Mutating a nanobody against a Micrococcales helix-turn-helix domain

The nanobody covered a largely helical surface of its target, a helix-turn-helix domain protein from Micrococcales. Small side chains there left the backbone within reach of hydrogen bonds, with leucines and a few charged residues nearby.

Target sequence: MLTTVRELGAALRDARRASGLSQEALAERAGVSRPWLSRLETAANPGAELRKVLDVLTALGLAVKLGPSPKPAFDDDTDPFADMFGDQT

Starting nanobody: QVQLVESGGGLVQPGGSLRLSCAASGSISSIIYRGWYRQAPGKQRELVAHILNNGYTIYADSVKGRFTISRDNAKNTVYLQMNSLKPEDTAVYYCNEKQLRERGGILVYDPEWDSWGQGTQVTVSS

Co-folded model of the target and the binder:
Amino acid sequence: MLTTVRELGAALRDARRASGLSQEALAERAGVSRPWLSRLETAANPGAELRKVLDVLTALGLAVKLGPSPKPAFDDDTDPFADMFGDQT
Amino acid sequence: QVQLVESGGGLVQPGGSLRLSCAASGSISSIIYRGWYRQAPGKQRELVAHILNNGYTIYADSVKGRFTISRDNAKNTVYLQMNSLKPEDTAVYYCNEKQLRERGGILVYDPEWDSWGQGTQVTVSS
């Protein structure tokens, strides 16, 4: 499951390399600039436009599938110290 | 395990046409690219064409406009229509399927996961 910009960028680079497309060729197909695509692949553009990201995925034969997020180690719904030290608030 | 069987190679004159077929035994959801590579004597294996799950196609520059990749999902078969053949197209053509797999929450490609056919010879000679 992809949960970070870094994980997404790495997956896109792997898929692009497997497809046989250069960065320039993929960028042309997706309607983005090559520098923009390079920054996406290396996670140097965490605010990348969603439309452009989806266009890159489509050009690689990929799509987004929504799934449950992995839970963090500390759950915000519960004070992790309440069970150990009692109620503090 | 996917097995790939190519057919349709042969000898043809320059300007001629051939149609290659690649039948796959089984289907794996992690397969993302299906297509063809070729290797001429003394050269490295090179991509010829891929067809993507969404129907988009990718071609090497040397074959654009002359070759067409297509598929028949009911037969689990990928085709390569080769028109306007040139002596430079002489090679062993290999069917290939590439996978992305999830490892540690990310999609990864590894060449060791590729499936390859045995190859079919295409010879373009006057």
């Amino acid at each position: 499951m992809l949960t970070t910009v870094r994980e997404l960028g790495a997956a896109l680079r792997d898929a692009r390399r497997a497809s046989g497309l250069s960065q320039e060729a993929l960028a042309e197909r997706a309607g983005v600039s090559r520098p923009w695509l390079s920054r996406l692949e290396t996670a140097a553009n965490p605010g990348a436009e969603l439309r452009k990201v989806l266009d890159v995925l489509t050009a690689l034969g990929l799509a987004v599938k929504l799934g449950p997020s992995p839970k963090p180690a500390f759950d915000d719904d519960t004070d992790p110290f309440a069970d150990m030290f009692g109620d503090q608030t | 395990q996917v097995q790939l069987v190519e057919s349709g190679g042969g000898l043809v004159q320059p300007g001629g046409s051939l149609r290659l077929s690649c039948a796959a035994s089984g289907s794996i959801s992690s397969i993302i690219y299906r297509g063809w590579y070729r290797q001429a004597p003394g050269k490295q294996r090179e991509l010829v064409a891929h067809i993507l799950n969404n129907g988009y196609t990718i071609y090497a520059d040397s074959v654009k406009g002359r070759f067409t990749i297509s598929r028949d999902n009911a037969k689990n078969t990928v085709y390569l229509q080769m028109n306007s053949l040139k002596p430079e197209d002489t090679a062993v053509y290999y069917c290939n399927e590439k996978q992305l797999r999830e490892r540690g929450g990310i999609l990864v490609y590894d060449p060791e996961w590729d499936s390859w056919g045995q190859g079919t010879q295409v010879t373009v000679s006057s």

Every structure and binding outcome here came from computation, not measurement. Residues are numbered sequentially along each chain, not by an antibody scheme.

At the start, the binder's CDR1 and CDR2 loops lay over target Ala15 to Leu21 and Thr58 to Gly61, while CDR3 reached toward the target's N-terminus. Each step mutated the best binder so far, called the parent.

Step 1. The variant with tyrosine 56 to valine, in CDR2, was predicted to bind the target worse than the parent. Tyr56 had rested against target Thr58 and Ala59, and with valine no reliable binding pose emerged. A short, branched side chain may have been unable to span the same gap. The starting design remained the parent.

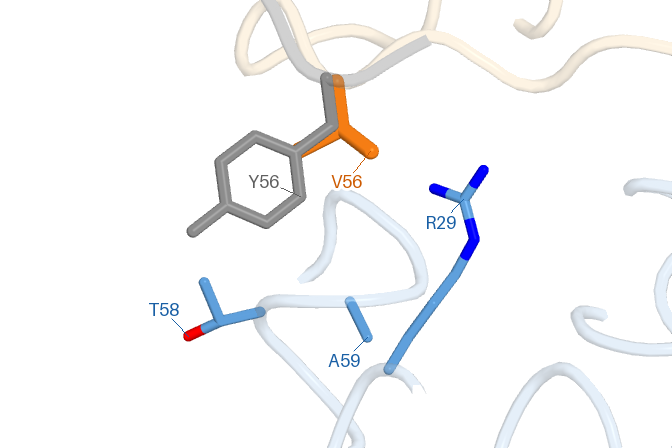
Tyrosine 56 to valine, overlaid on the parent's pose near target Arg29, Thr58 and Ala59, with the old side chain gray, the new one orange and the target's residues blue. In every panel, a dashed line is a polar contact in that particular model; some don't hold up in repeat predictions, and the text doesn't count them.

Step 2. Modeled next was leucine 107 to alanine, in CDR3, which appeared to enhance binding. Leu107 had only grazed target Leu2, Ala11 and Asp14, and alanine grazed just Ala11. Binder Glu102 also lost its hydrogen bond to the backbone of target Met1. These contacts did not explain the gain, though shedding poorly used bulk may have helped the loop settle. This variant became the parent.

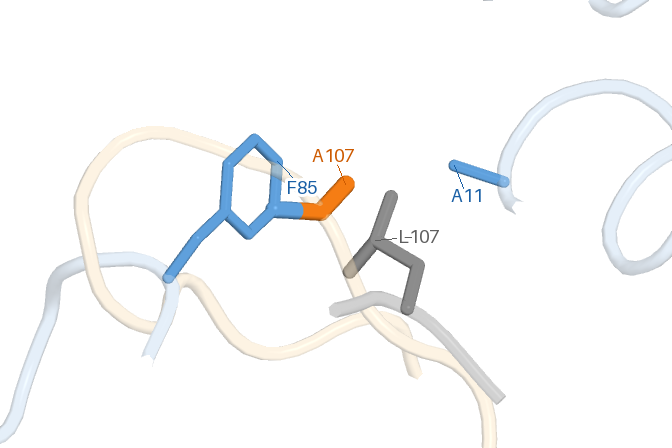
Leucine 107 to alanine, with target Ala11 and Phe85.

Step 3. Carrying tyrosine 33 to phenylalanine, leucine 52 to methionine and leucine 100 to isoleucine, one in each CDR, the binder was predicted to fall far short of the parent. It had no dependable pose. Tyr33 had hydrogen-bonded to the backbone of target Ala15 and Leu60, which phenylalanine cannot do without a hydroxyl. That was a plausible cause, but Leu52's packing on target Leu60 and Gly61 and Leu100's light touch on target Leu62 were also at stake. The mutations were dropped.

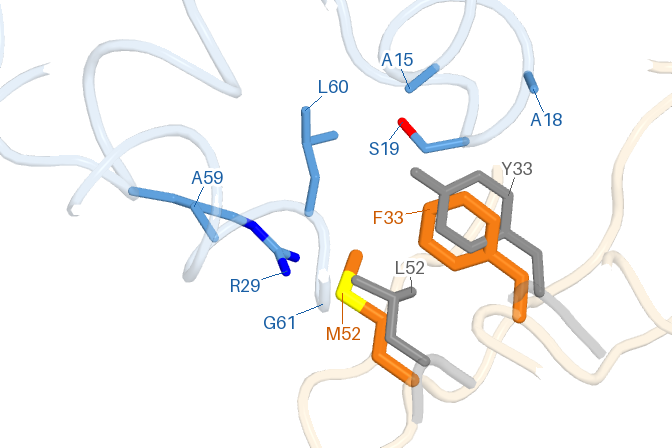
Tyrosine 33 to phenylalanine and leucine 52 to methionine, with target Ala15, Ala18, Ser19, Leu60 and Gly61.

Step 4. The variant with threonine 57 to alanine in CDR2 and arginine 103 to lysine in CDR3 was predicted to bind worse. Position 57 kept its hydrogen bond to target Arg29, which used the binder's backbone, and neither side chain at 103 held a lasting contact. The contacts left the decline unexplained, and the parent stayed.

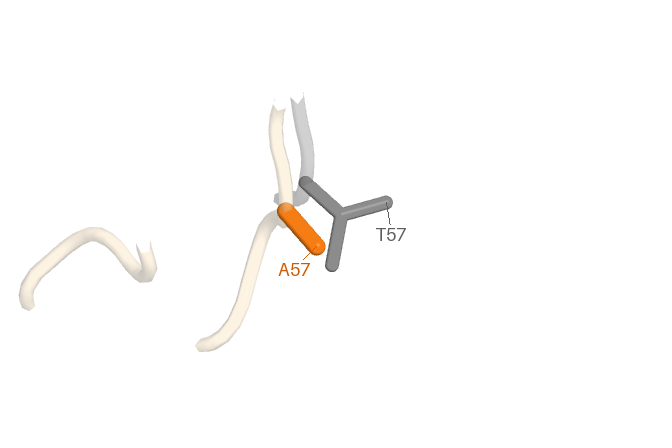
Threonine 57 to alanine, with no target residue close enough to draw.

Step 5. In the model, histidine 50 to asparagine, in CDR2, appeared to impair binding. His50 had packed against target Ser19 and hydrogen-bonded to its backbone. Asparagine bonded to the backbone of both Ala18 and Ser19, but the packing disappeared and the pose shifted. The added bonding evidently did not compensate in this setting, and the mutation was set aside.

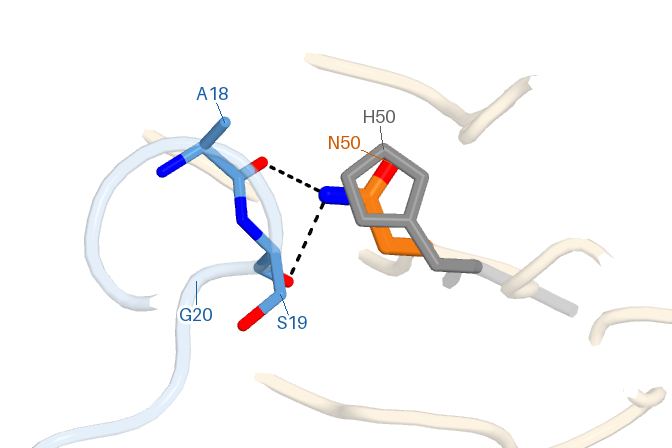
Histidine 50 to asparagine, with target Ala18, Ser19 and Gly20.

Step 6. With isoleucine 32 to serine in CDR1 and tyrosine 56 to leucine, the binder underperformed the parent in the prediction. Serine gave up a faint contact with target Leu62, and position 56 moved from target Thr58 and Ala59 to Leu60 and Gly61 as the pose changed. New contacts formed, including binder Ile31 on target Leu62, but Tyr33 lost its bond to target Ala15, and His50 and Leu52 lost packing. The exchange seemed unfavorable, and neither mutation was kept.

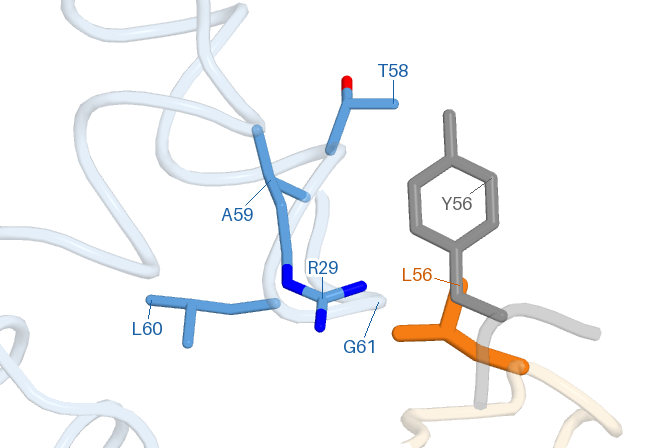
Tyrosine 56 to leucine, with target Thr58, Ala59, Leu60 and Gly61.

Step 7. The variant combining tyrosine 33 to histidine with glycine 104 to valine and isoleucine 106 to leucine, both in CDR3, was expected to bind far worse. No convincing pose was found. Histidine is too short to put a polar atom where the Tyr33 hydroxyl sat. Valine could also have stiffened the loop at 104, which had no stable target contact, and leucine could have upset Ile106's packing on target Glu7. The parent was unchanged.

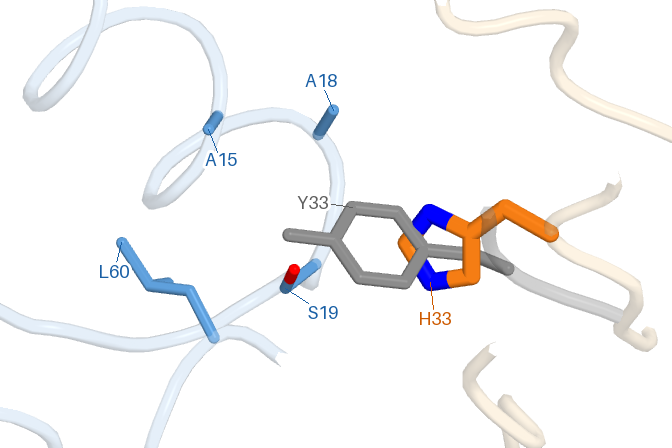
Tyrosine 33 to histidine, with target Ala15, Ala18, Ser19 and Leu60.

Step 8. Modeled together, tyrosine 56 to leucine and the CDR3 mutations alanine 107 to valine and valine 108 to isoleucine appeared to weaken binding. Leu56 retained target Ala59 but not Thr58. Val107 now lay against target Leu62, while position 108 still held no lasting contact. Losing the ring at 56 may have outweighed the new packing, and all three were discarded.

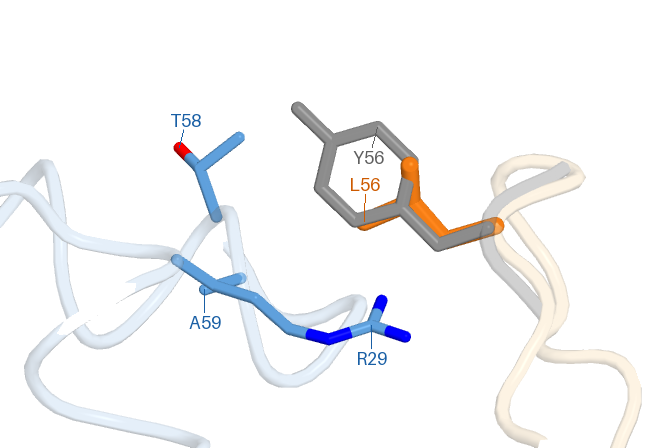
Tyrosine 56 to leucine, with target Arg29, Thr58 and Ala59.

Step 9. Carrying histidine 50 to asparagine and the CDR3 mutations leucine 100 to phenylalanine and glycine 105 to tryptophan, the binder was predicted to outperform the parent. Gly105 had no stable contact in the parent, whereas tryptophan covered target Thr4, Glu7 and Leu8 and hydrogen-bonded to Glu7, as its broad ring and NH group allow. Phe100 packed against target Ala15 and Leu62, where leucine had only brushed Leu62. Asn50 again bonded to the backbone of target Ala18 and Ser19. The pose shifted, adding packing by binder Ile31, Leu52 and Asn54 but costing Tyr33 its bond to target Ala15. Since Asn50 alone had fared worse, the aromatic residues plausibly drove the gain, though neither was tested singly. All three were carried forward.

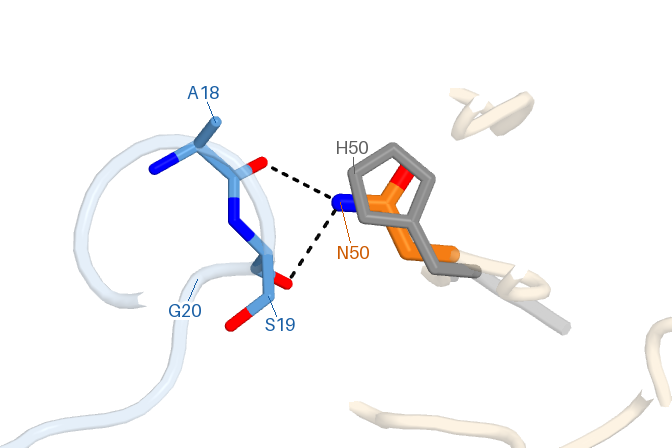
Histidine 50 to asparagine, with target Ala18, Ser19 and Gly20.

Step 10. The variant with glutamate 102 to aspartate, in CDR3, was predicted to bind about as well as the parent. Neither residue engaged the target consistently, so shortening the side chain while keeping its charge seemed to matter little. The step 9 design remained the parent.

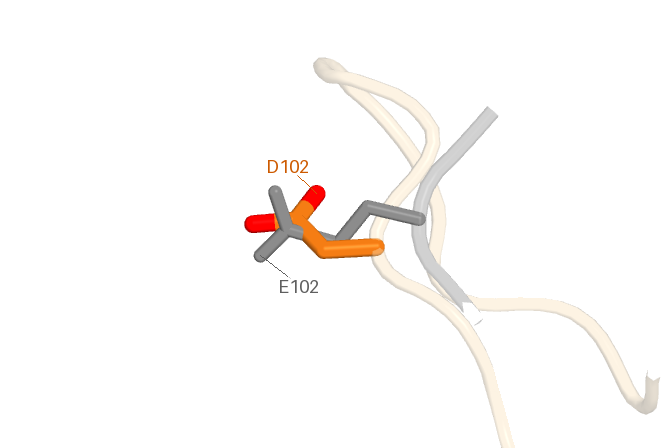
Glutamate 102 to aspartate, with no target residue near enough to show.

Step 11. In the next model, isoleucine 58 to aspartate in CDR2 and lysine 98 to tryptophan in CDR3 appeared to impair binding severely. The variant had no trustworthy pose. Ile58 had packed on target Leu21, a nonpolar partner ill suited to a charge, and Lys98 had lain against target Ala18, where a rigid double ring might not fit. Either could have been responsible, and both were dropped.

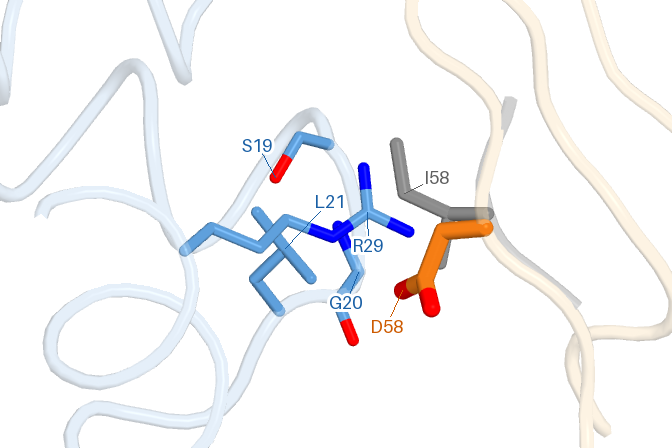
Isoleucine 58 to aspartate, overlaid on the parent's pose near target Ser19, Gly20 and Leu21.

Step 12. With tyrosine 56 to tryptophan and phenylalanine 100 to histidine, the binder roughly matched the parent in predicted binding. Trp56 held target Ala59 but not Thr58, and the more polar His100 let go of target Ala15 and Leu62. Among other rearrangements, Tyr33 regained its bond to target Ala15. Either the changes offset one another or Phe100's packing was not essential. The parent stayed.

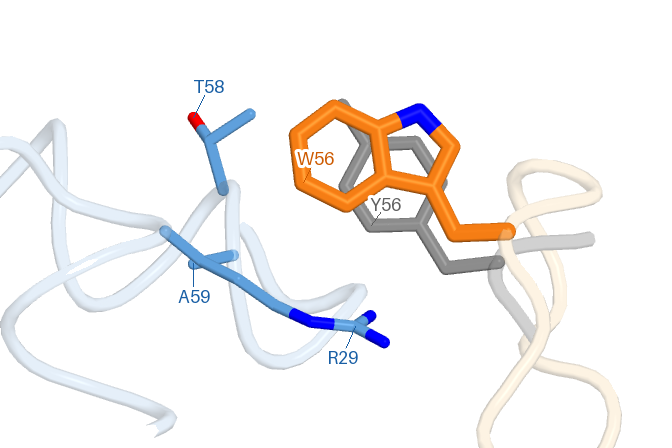
Tyrosine 56 to tryptophan, with target Arg29, Thr58 and Ala59.

Step 13. The variant with asparagine 54 to serine and isoleucine 58 to methionine in CDR2, plus valine 108 to threonine, was predicted to bind worse. Asn54 had bonded to the backbone of target Thr58 and packed on Gly61, and the shorter serine did neither. Met58 added target Gly20 to its Leu21 contact, and position 108 still just skimmed target Ala11. Binder Thr57 lost its bond to target Arg29, and Tyr56 moved from target Ala59 toward Arg29. CDR2 seemed to have loosened, and nothing was retained.

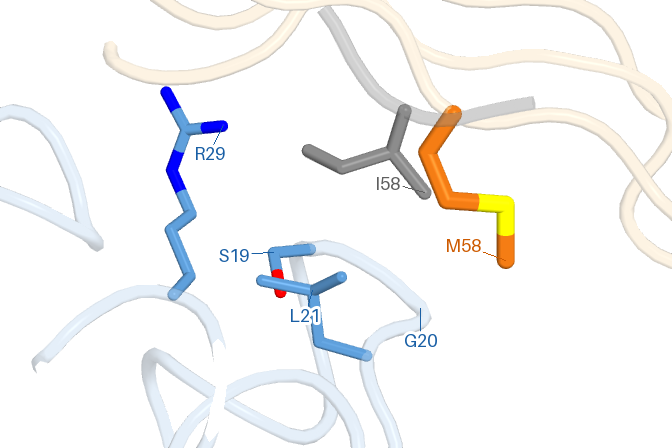
Isoleucine 58 to methionine, with target Ser19, Gly20, Leu21 and Arg29.

Step 14. Modeled as a pair, leucine 52 to glycine in CDR2 and tyrosine 109 to leucine in CDR3 appeared to damage binding greatly. Leu52 had packed against target Ser19 and Leu60, and Tyr109 against target Asp14 and Ala18. Stripping a side chain from one loop and a ring from another probably removed too much support, as no credible pose remained. The parent was kept.

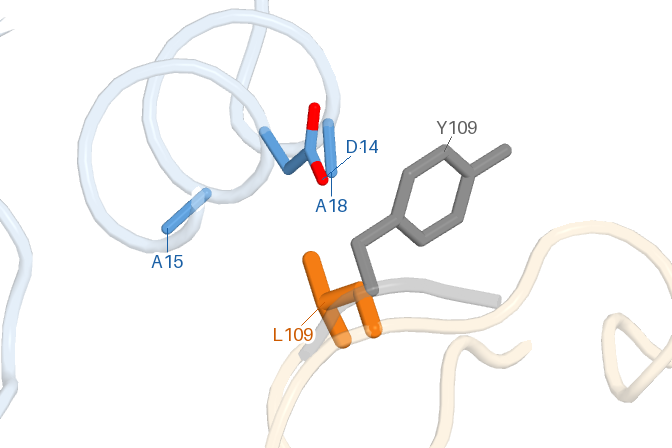
Tyrosine 109 to leucine, with target Asp14, Ala15 and Ala18.

Step 15. Carrying tyrosine 56 to phenylalanine, lysine 98 to arginine and tryptophan 105 to methionine, the binder was predicted to underperform the parent. Phe56 only brushed target Arg29 and Ala59, while Arg98 preserved the contact with target Ala18. Met105, flexible and without a ring NH, kept none of tryptophan's hold on target Thr4, Glu7 and Leu8. This fitted an important role for Trp105, although position 56 had also lost packing. The variant was set aside.

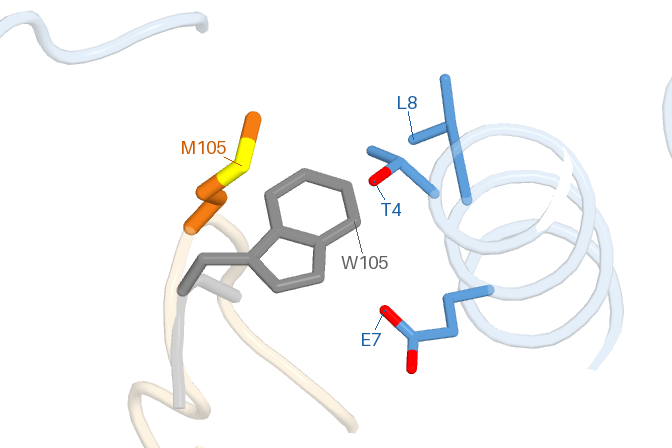
Tryptophan 105 to methionine, with target Thr4, Glu7 and Leu8.

Step 16. The variant with tyrosine 33 to arginine and, in CDR2, asparagine 53 to glutamate was computed to bind far worse. Arg33 hydrogen-bonded to target Ser19 and the backbone of Ala15 and Leu60, but lost the ring's packing on Ala18 and Ser19. Glu53, like asparagine, stayed at the fringe near target Gly61, and binder Ile31 and Leu52 lost packing. Hydrogen bonds apparently could not pay for that loss and for placing charges against a mostly uncharged patch. Neither mutation was kept.

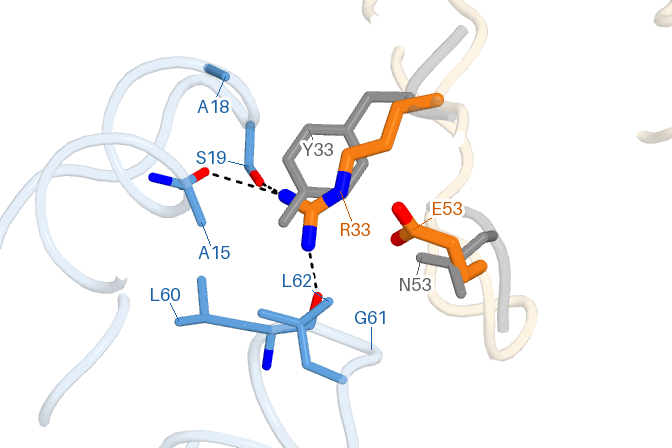
Tyrosine 33 to arginine and asparagine 53 to glutamate, with target Ala15, Ala18, Ser19, Leu60 and Gly61.

Step 17. In the model, leucine 52 to isoleucine, threonine 57 to aspartate and phenylalanine 100 to tryptophan together appeared to impair binding. Ile52 skimmed the area where leucine had packed on target Ser19 and Leu60, perhaps because it branches closer to the backbone. Asp57 lost the backbone bond to target Arg29 and formed no salt bridge in return. Trp100 held target Leu62 but not Ala15. Tyr33 recovered its bond to target Ala15, yet the fit seemed looser overall, and the parent stayed.

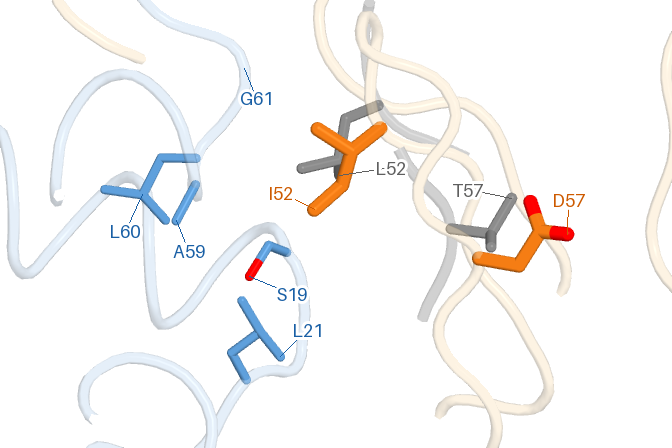
Leucine 52 to isoleucine and threonine 57 to aspartate, with target Ser19, Leu21, Ala59, Leu60 and Gly61.

Step 18. With glutamine 99 to arginine and glutamate 102 to aspartate, both in CDR3, the binder outperformed the parent in predicted binding. Neither position had a lasting target contact before or after. Tyr33 regained its bond to target Ala15, while binder Ile31, Leu52 and framework Leu47 lost some packing. Asp102 alone had made little difference in step 10, which pointed to Arg99 or the combination. The contacts gave no clear reason, though an effect on loop shape was possible. This variant became the parent.

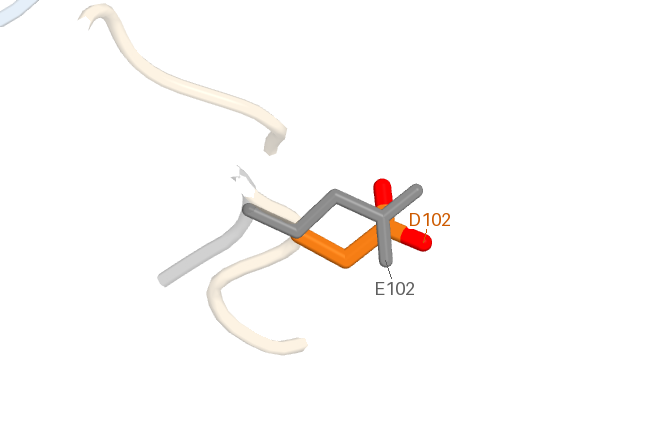
Glutamate 102 to aspartate, with no target residue within drawing range.

Step 19. The variant with asparagine 50 to tryptophan and tyrosine 109 to tryptophan was predicted to bind far worse. Asn50 had bonded to the backbone of target Ala18 and Ser19, and Tyr109 had packed on Ala18. Larger rings may have crowded this closely covered spot, since no reliable pose emerged. Both were dropped.

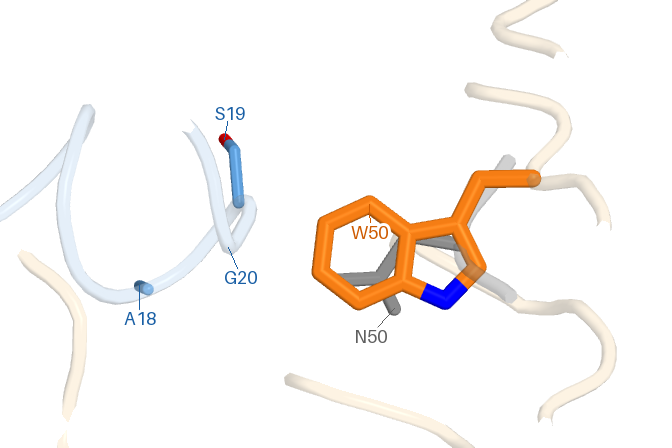
Asparagine 50 to tryptophan, with target Ala18, Ser19 and Gly20.

The best design overall came from step 18. It carried Asn50, Arg99, Phe100, Asp102, Trp105 and Ala107 as its mutations and was predicted to bind far better than the starting nanobody, with moderate confidence in the modeled interface.

Final nanobody: QVQLVESGGGLVQPGGSLRLSCAASGSISSIIYRGWYRQAPGKQRELVANILNNGYTIYADSVKGRFTISRDNAKNTVYLQMNSLKPEDTAVYYCNEKRFRDRGWIAVYDPEWDSWGQGTQVTVSS

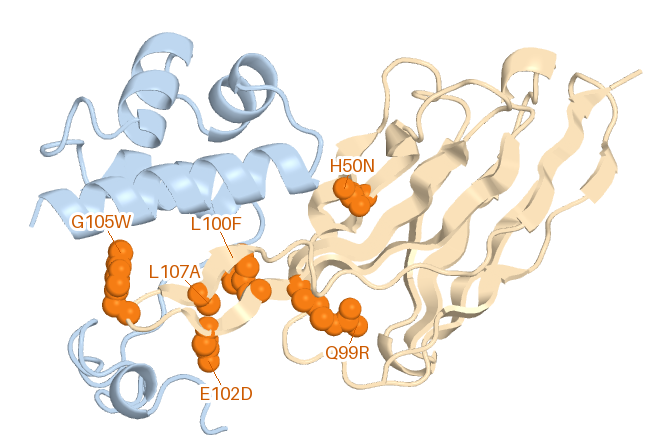
The whole final complex, with the target pale blue, the binder pale orange and side chains that differ from the start as orange spheres.

The predictions favored a binder that combined close packing with hydrogen bonds to the target's backbone. At the center, Tyr33 did both, covering target Ala15, Ala18 and Ser19 and bonding to Ala15 and Leu60. Every variant replacing it fared far worse, though each carried other mutations. Asn54 supplied an amide for the backbone of target Thr58, and Asn50 did so for Ala18 and Ser19, but was favored only alongside the new CDR3 aromatics.

Around this center, the models preferred leucine at binder position 52 against target Leu60 and Gly61, a nonpolar residue at 58 against target Leu21, and tyrosine or possibly tryptophan at 56 over target Ala59. In CDR3 they favored Trp105 across target Thr4, Glu7, Leu8 and Pro70, a small residue at 107, and Lys98 and Tyr109 beside target Ala18. Phe100 on target Leu62 seemed more replaceable, and Arg99 with Asp102 appeared to help indirectly.

Although mostly from combined mutations, the predictions argued against aliphatic residues at 56, shorter side chains at 52 and 54, new charges at 33, 53 or 58, and tryptophans crowded around target Ala18 and Ser19.